# Recognition of DNA polymerase III subunit chi by a helical minibinder

The target was chi, an accessory subunit of the bacterial replication enzyme DNA polymerase III.

Target sequence: MARVDFYRLTRDPVERVLPAIAARILDGGDRLLVVAASAMQRQAIDEALWTLQPASFLPHGAAGSPDEAIEPILLAGTLDMAPANGARLVALADGAWREEALGFDRVFLLFDNSRIDDARATWRALGKVDGVELHFWKQDERGRWSEGP

Starting binder, 94 residues: MSEHARMLERIERMIKQEENPYDIIDLQEELIDKIAAQTDDPQIMDLLGLARENAREARRSTEESKEADEIYREVFAILRRLVLIYRLFEKLNQ

The predicted pose of the binder on its target:
Amino acid sequence: MARVDFYRLTRDPVERVLPAIAARILDGGDRLLVVAASAMQRQAIDEALWTLQPASFLPHGAAGSPDEAIEPILLAGTLDMAPANGARLVALADGAWREEALGFDRVFLLFDNSRIDDARATWRALGKVDGVELHFWKQDERGRWSEGP
Amino acid sequence: MSEHARMLERIERMIKQEENPYDIIDLQEELIDKIAAQTDDPQIMDLLGLARENAREARRSTEESKEADEIYREVFAILRRLVLIYRLFEKLNQ
């Protein structure tokens, strides 16, 4: 059974939002695959996952890198159904829905207004699929996240 | 804040500021040695061995005056591995 969390990016870009999500996932002992088709976006995400704060280090690497099997966070340009790090959670960080993501335990779809119509269509389609749990998250003007109606 | 975390932050800062590669590699090797002295965990020791090999390669690249981009990619790769080692080490010592 897959859980899909829809994160509507209004105030902040994905690279400002994803590190906090990743930190919570790692604190829970889980591993994450992050998918974004654009190399430029993957570079921005990679830079955003770095931190200078103690005990806040988020180890991460590119799919195919030497330590990929033990990295808790992998960055990839395409969705791999068997990530080398064994991740069962996936973040679609470019907002592009990929049907194969339903093979993961939990999916984070992080999309901005340029993809709002696609996201709405995906939401409606997934609402008809048995065994899929849907959650919608929105951000207020102060950057706080709440589950929406 | 742990001594290892402070060393990692300093290494990252030195790389971003493109400081002297020998100074960066020396600090990375110092951190490797400090962690190695505090654990005999097989996985961590294997990763430390790989990090030492990377440091030797980066030192060689610097001695051979290879392209700056290549040298800083090599020292950054060592930092990436050291961050992974640090997280594994901290988890064992909880």

The site on chi mixed nonpolar and acidic groups. Helices supplied Leu26, Asp46, Glu47 and Trp50, a strand carried His60 and Gly61, and loops contributed Phe57, Leu58, Pro59, Pro66, Asp67, Ile70, Glu71 and Pro72. The binder faced this surface mainly with helix 4, joined by helices 1 and 3.

Every structure and binding verdict here came from computation rather than experiment. Each trial mutated the incumbent, the best binder up to that point, and was judged against it.

## Trial 1. Leu8Trp/Arg87Val

Our calculations indicated that Leu8Trp/Arg87Val strongly disfavored complex formation. In the starting binder, Leu8 of helix 1 rested on chi's Phe57, while Arg87 of helix 4 lay against chi's Leu26 and Pro59 and hydrogen-bonded to the Phe57 backbone. The variant could not be placed reliably. Tryptophan may have been too bulky and valine too short, but their effects were not separated. The starting design remained the incumbent.

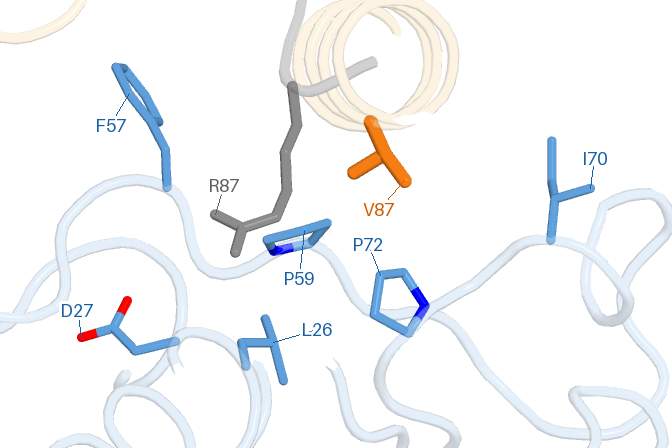
Arg87Val, with the old side chain in gray, the new one in orange, and target residues including Leu26, Phe57 and Pro59 in blue. The close-ups each come from a single predicted structure, whose polar contacts are dashed; the discussion ignores those that don't recur across predictions.

## Trial 2. Leu8Ala

The predicted outcome of Leu8Ala for engagement of chi was a large loss, and the mutation was dropped. No dependable model of the complex emerged. Alanine lacks the branched end of leucine, so this single change suggested that nonpolar contact with the target's Phe57 ring helped to seat the binder.

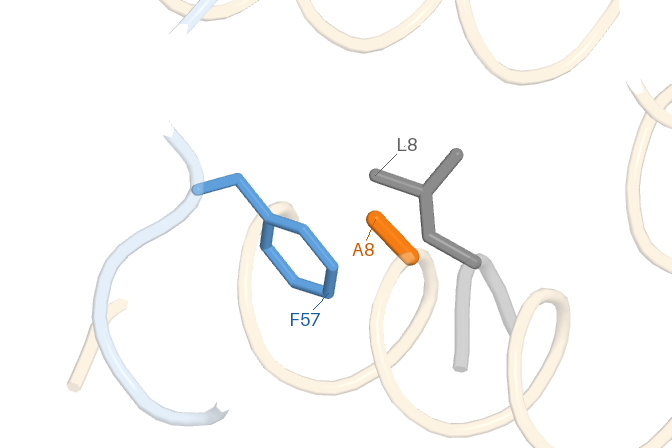
Leu8Ala beside the target's Phe57.

## Trial 3. Glu12Tyr

The binder bearing Glu12Tyr was predicted to outperform the incumbent by a wide margin, and replaced it. Glu12, in helix 1, had only grazed chi's Trp50 and Thr51, whereas tyrosine settled against Trp50. An uncharged ring probably suited the indole better than a carboxylate did. The gain came even though binder Arg87 lost its packing against chi's Leu26.

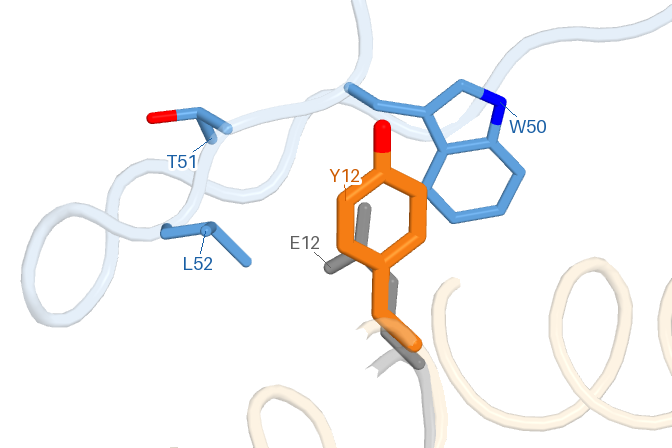
Glu12Tyr with the target's Trp50, Thr51 and Leu52.

## Trial 4. Tyr12Leu/Phe76Lys

With Tyr12Leu/Phe76Lys, the modelled interaction with chi benefited, and both mutations were carried forward. Both positions kept contact with the target's Trp50, and Lys76, in helix 4, added a salt bridge to the target's Glu47. Lysine can lay its methylene groups on a ring while its amine reaches an acid. Elsewhere, binder Arg80 gained packing against chi's His60, and Arg87 regained it against chi's Leu26. Neither mutation could be credited alone.

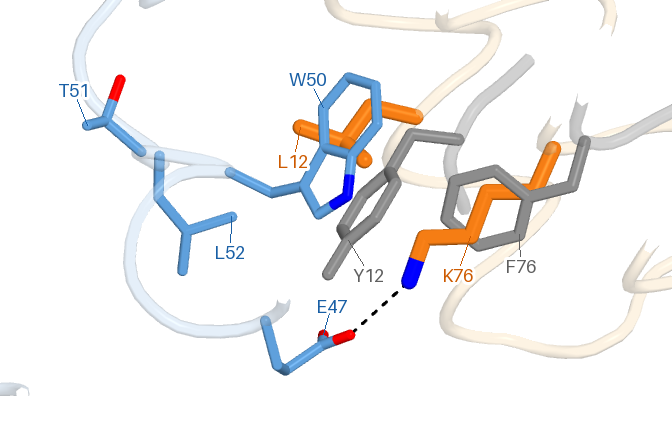
Tyr12Leu/Phe76Lys near the target's Glu47, Trp50 and Thr51.

## Trial 5. Leu79Ile/Arg80Gln

The Leu79Ile/Arg80Gln variant was predicted to be a far worse binder than the incumbent and was discarded. Both original helix 4 residues had leaned on chi's Trp50, and Arg80 had also formed a salt bridge to chi's Asp46 and hydrogen bonds to its His60. The variant found no convincing orientation. Glutamine's lack of charge, isoleucine's branching near the backbone, or both may have been responsible.

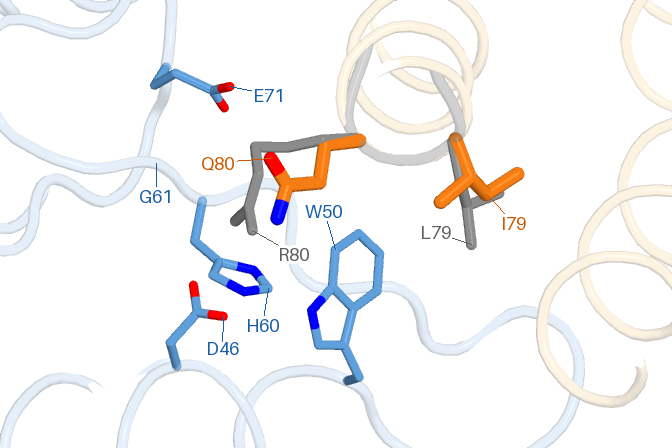
Leu79Ile/Arg80Gln laid onto the earlier design's pose, near the target's Asp46, Trp50 and His60.

## Trial 6. Glu9Met/Leu47Trp

Our calculations indicated that Glu9Met/Leu47Trp greatly disfavored complex formation, so the incumbent stood. Binder Glu9, in helix 1, had lain against chi's Phe57, and Leu47, in helix 3, against chi's Ile70. Both replacements offered more nonpolar surface to nonpolar partners, yet the complex could not be modelled with confidence, leaving no new contacts to explain the loss.

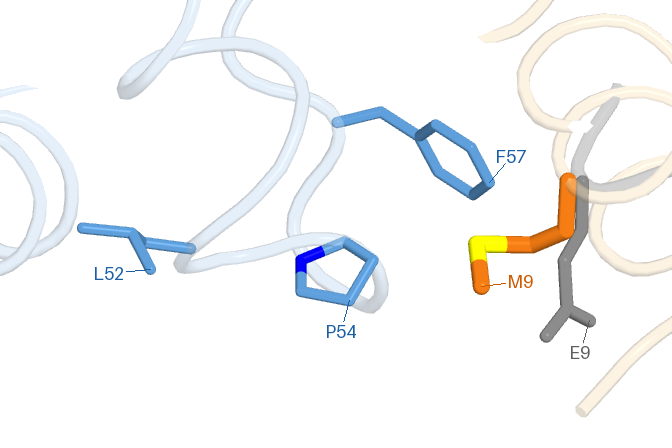
Glu9Met with the target's Leu52, Pro54 and Phe57.

## Trial 7. Glu18Arg/Arg87Phe

The computed outcome of Glu18Arg/Arg87Phe for engagement of chi was an improvement, and this variant became the incumbent. Binder position 18, in a loop, made no lasting contact before or after. Arg87 had touched the target's Leu26 and Pro59 and hydrogen-bonded to the Leu26 backbone. Phe87 instead met the target's Pro59 and Pro72. Aromatic rings pair well with prolines, a plausible source of the gain, although a contribution from the charge reversal at position 18 was not excluded.

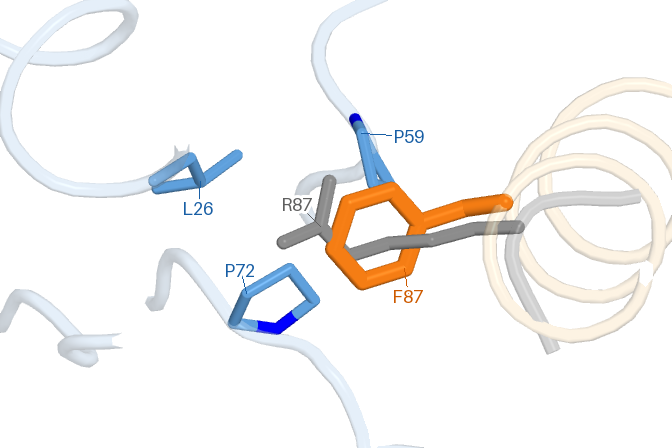
Arg87Phe among the target's Leu26, Pro59 and Pro72.

## Trial 8. Leu47Tyr/Lys76Met

The binder bearing Leu47Tyr/Lys76Met underperformed the incumbent in the predictions and was set aside. Tyr47 kept contact with chi's Ile70, and Met76 with chi's Trp50. The salt bridge to the target's Glu47 passed from binder position 76 to Lys16. Binder Arg80 also lost its hydrogen bonds to chi's His60, an indirect change that may have contributed to the decline.

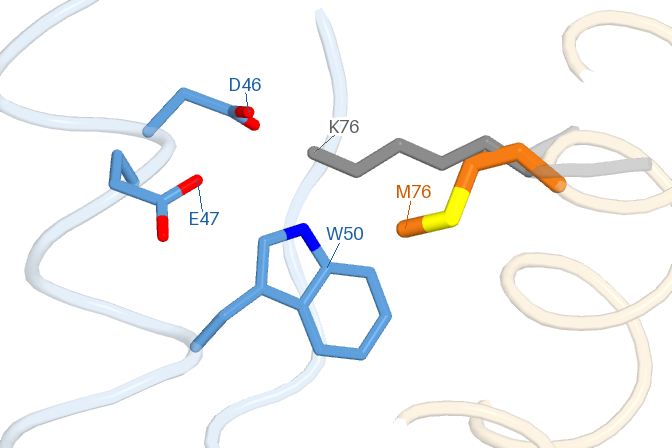
Lys76Met near the target's Asp46, Glu47 and Trp50.

## Trial 9. Leu8Glu/Arg80Tyr

With Leu8Glu/Arg80Tyr, the predicted interaction suffered severely, and neither mutation was kept. The variant's position on chi was uncertain. Glutamate put a charge where leucine had covered the target's Phe57, and tyrosine could not reproduce arginine's salt bridge to the target's Asp46. Either change might have sufficed.

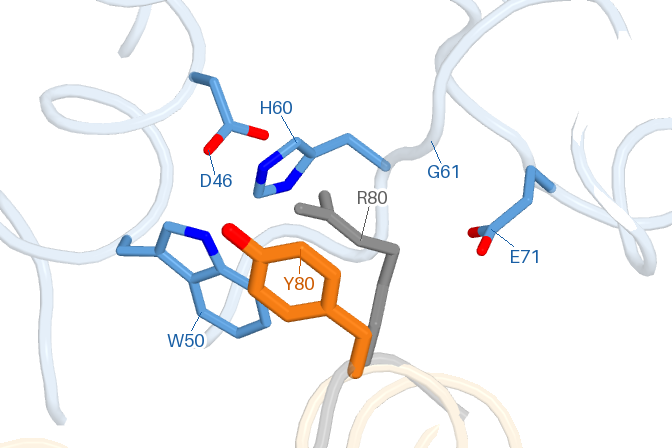
Arg80Tyr superimposed on the earlier design's pose, with the target's Asp46, Trp50 and His60.

## Trial 10. Leu8Tyr/Arg81Ala

The Leu8Tyr/Arg81Ala variant was computed to bind far worse than the incumbent and was rejected. Tyr8 still reached chi's Phe57, but Ala81, in helix 4, offered nothing in place of arginine's salt bridge to chi's Asp67. The bridge from binder Lys76 to target Glu47 also disappeared. Poorer charge pairing was one possible cause, and an awkward fit of tyrosine another.

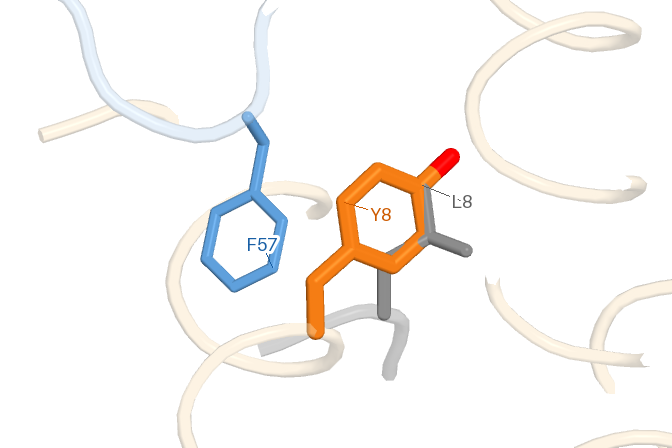
Leu8Tyr beside the target's Phe57.

## Trial 11. Lys16Tyr

Our calculations indicated that Lys16Tyr was roughly neutral toward complex formation, and it was not retained. Lys16, in helix 1, had only brushed chi's Glu47, whereas tyrosine lay against it. Binder Lys76 meanwhile switched its salt bridge from chi's Glu47 to the adjacent Asp46. The contacts appeared to have been rearranged without net benefit.

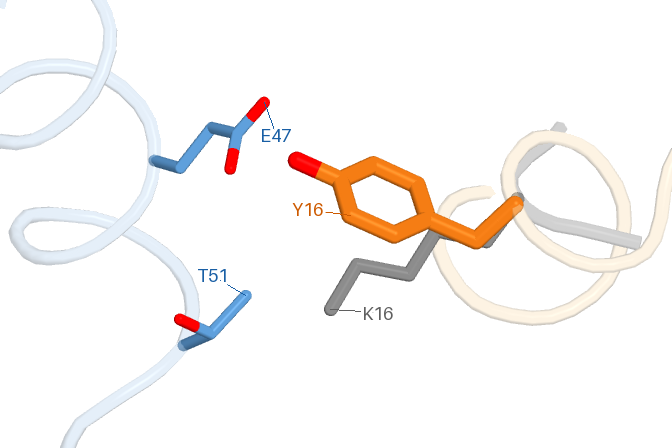
Lys16Tyr with the target's Glu47 and Thr51.

## Trial 12. Leu79Tyr/Leu84Phe

For Leu79Tyr/Leu84Phe, the predicted outcome was a large loss of engagement, and both leucines stayed. From helix 4, Leu79 had contacted the target's Trp50, and Leu84 its Asp67, Ile70 and Glu71. The variant yielded no trustworthy complex. One or both aromatic rings may have been too large for the helix to lie close to chi.

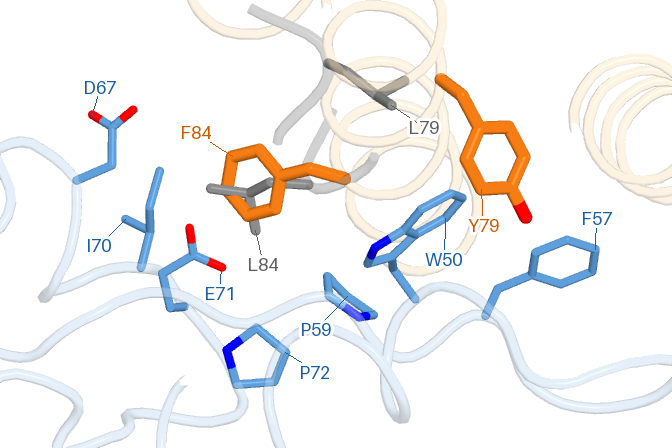
Leu79Tyr/Leu84Phe with target residues including Trp50, Pro59, Asp67 and Ile70.

## Trial 13. Lys76Asn/Val83Leu

The binder bearing Lys76Asn/Val83Leu was predicted to fall far short of the incumbent and went no further. Asn76 held neither Glu47 nor Trp50 of chi. In helix 4, Val83 had nestled among the target's Trp50, Phe57 and Pro59, but leucine lost the proline contact. Binder Arg80 also gave up its hydrogen bonds to chi's His60. Shortening one side chain while enlarging another may have shifted the helix.

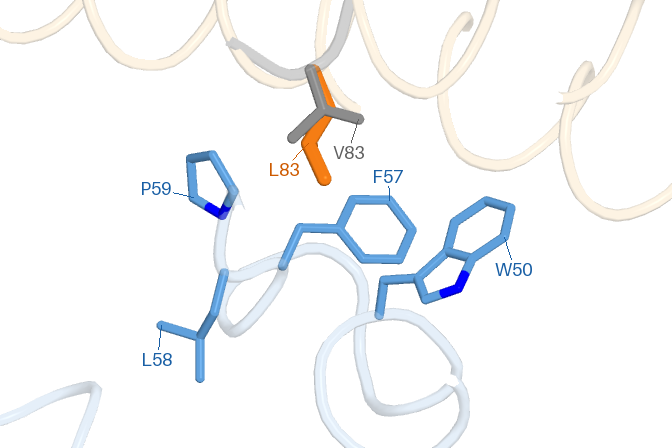
Val83Leu among the target's Trp50, Phe57, Leu58 and Pro59.

## Trial 14. Leu12Tyr/Met45Arg

With Leu12Tyr/Met45Arg, the modelled interaction was essentially unaffected, and the incumbent remained. Leu12 only skimmed chi's Trp50 in the incumbent, whereas Tyr12 contacted chi's Trp50, Thr51 and Phe57 and hydrogen-bonded to its Glu47. Binder position 45, in helix 3, had no stable partner on chi in either form. The contacts did not explain why this richer interface brought no advantage.

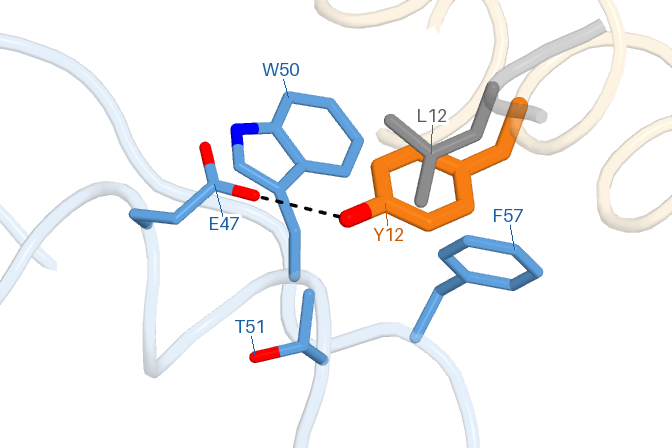
Leu12Tyr with the target's Glu47, Trp50, Thr51 and Phe57.

## Trial 15. Arg80Leu

The Arg80Leu variant was predicted to be a much worse binder than the incumbent, so arginine was kept. Leucine fitted against chi's Trp50 and His60, but could form neither the salt bridge to chi's Asp46 nor the hydrogen bonds to His60. This single mutation implied that packing alone was insufficient here, and that the polar bonds of the guanidinium group mattered.

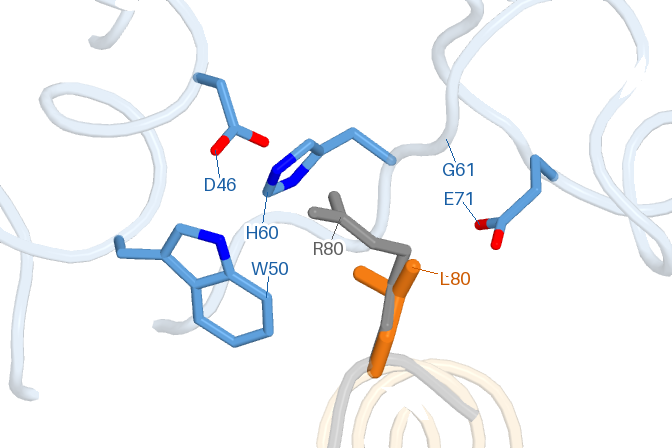
Arg80Leu near the target's Asp46, Trp50 and His60.

## Trial 16. Gln17Glu

Our calculations indicated that Gln17Glu was about neutral toward complex formation, and it was not adopted. Neither side chain at this helix 1 position made persistent contact with chi, which probably explained why the added negative charge was tolerated.

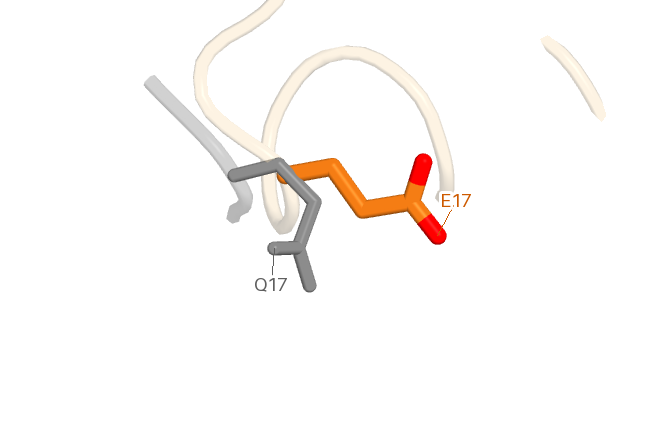
Gln17Glu, with no target residue close enough to be drawn.

## Trial 17. Leu12Met/Leu84Phe

The computed outcome of Leu12Met/Leu84Phe for engagement of chi was a large loss, and the pair was dropped. Met12 reached the target's Trp50 and Phe57, where leucine had made only glancing contact with Trp50. Phe84 kept chi's Ile70 but exchanged its Asp67 and Glu71 for Pro59 and Pro72. Together with trial 12, this cast suspicion on phenylalanine at position 84, although it was never tested alone.

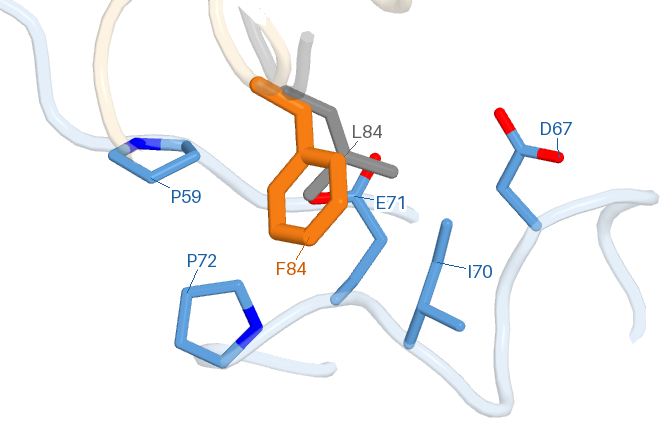
Leu84Phe with the target's Pro59, Asp67, Ile70, Glu71 and Pro72.

## Trial 18. Lys76Met

The binder bearing Lys76Met was predicted to perform like the incumbent and did not displace it. Methionine preserved the contact with chi's Trp50, while binder Lys16 took over the salt bridge to chi's Glu47, perhaps compensating for the lost charge. The decline in trial 8 therefore pointed to Leu47Tyr, alone or in combination with Lys76Met.

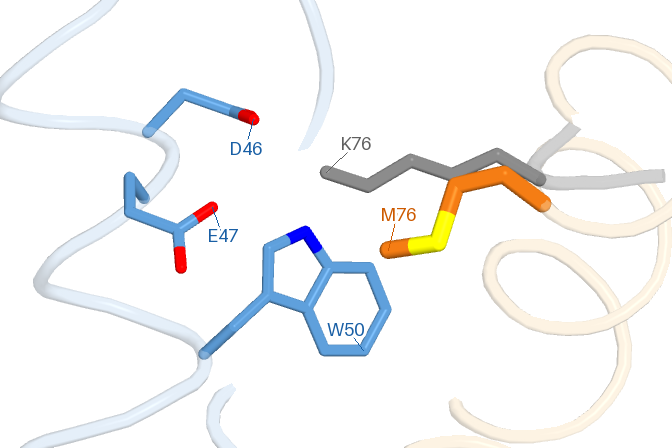
Lys76Met beside the target's Asp46, Glu47 and Trp50.

## The best design and what chi asked of a binder

The best design overall was that of trial 7. It differed from the start by Glu12Leu/Glu18Arg/Phe76Lys/Arg87Phe and was predicted to bind far better, through a confidently modelled interface.

Final sequence: MSEHARMLERILRMIKQRENPYDIIDLQEELIDKIAAQTDDPQIMDLLGLARENAREARRSTEESKEADEIYREVKAILRRLVLIYFLFEKLNQ

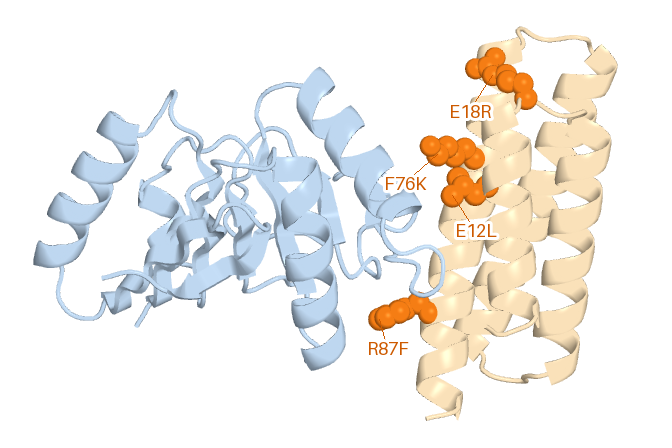
The whole final complex, with the target in pale blue, the binder in pale orange, and side chains that differ from the start as orange spheres.

The predictions favored a binder whose helix 4 covered chi's Trp50, Phe57 and Pro59 while pairing positive charges with the nearby acids. Single mutations gave the clearest support to binder Arg80, bonded to the target's Asp46 and His60, and to binder Leu8, against the target's Phe57. At binder position 12, tyrosine was preferred to glutamate, and leucine also served.

At binder position 76, the predictions favored a side chain long enough to lie on chi's Trp50, with lysine and methionine about equal. Evidence from paired mutations was less direct, but supported Arg81 opposite chi's Asp67, Phe87 against chi's Pro59 and Pro72, valine at position 83, and leucines at 47, 79 and 84.

The changes to avoid, on these predictions, were trimming Leu8, replacing Arg80 and, more tentatively, putting aromatic rings in place of the leucines at 8, 47, 79 or 84. Additional contacts did not by themselves improve predicted binding, which was best when closely fitting nonpolar side chains left the polar bonds of Arg80 intact.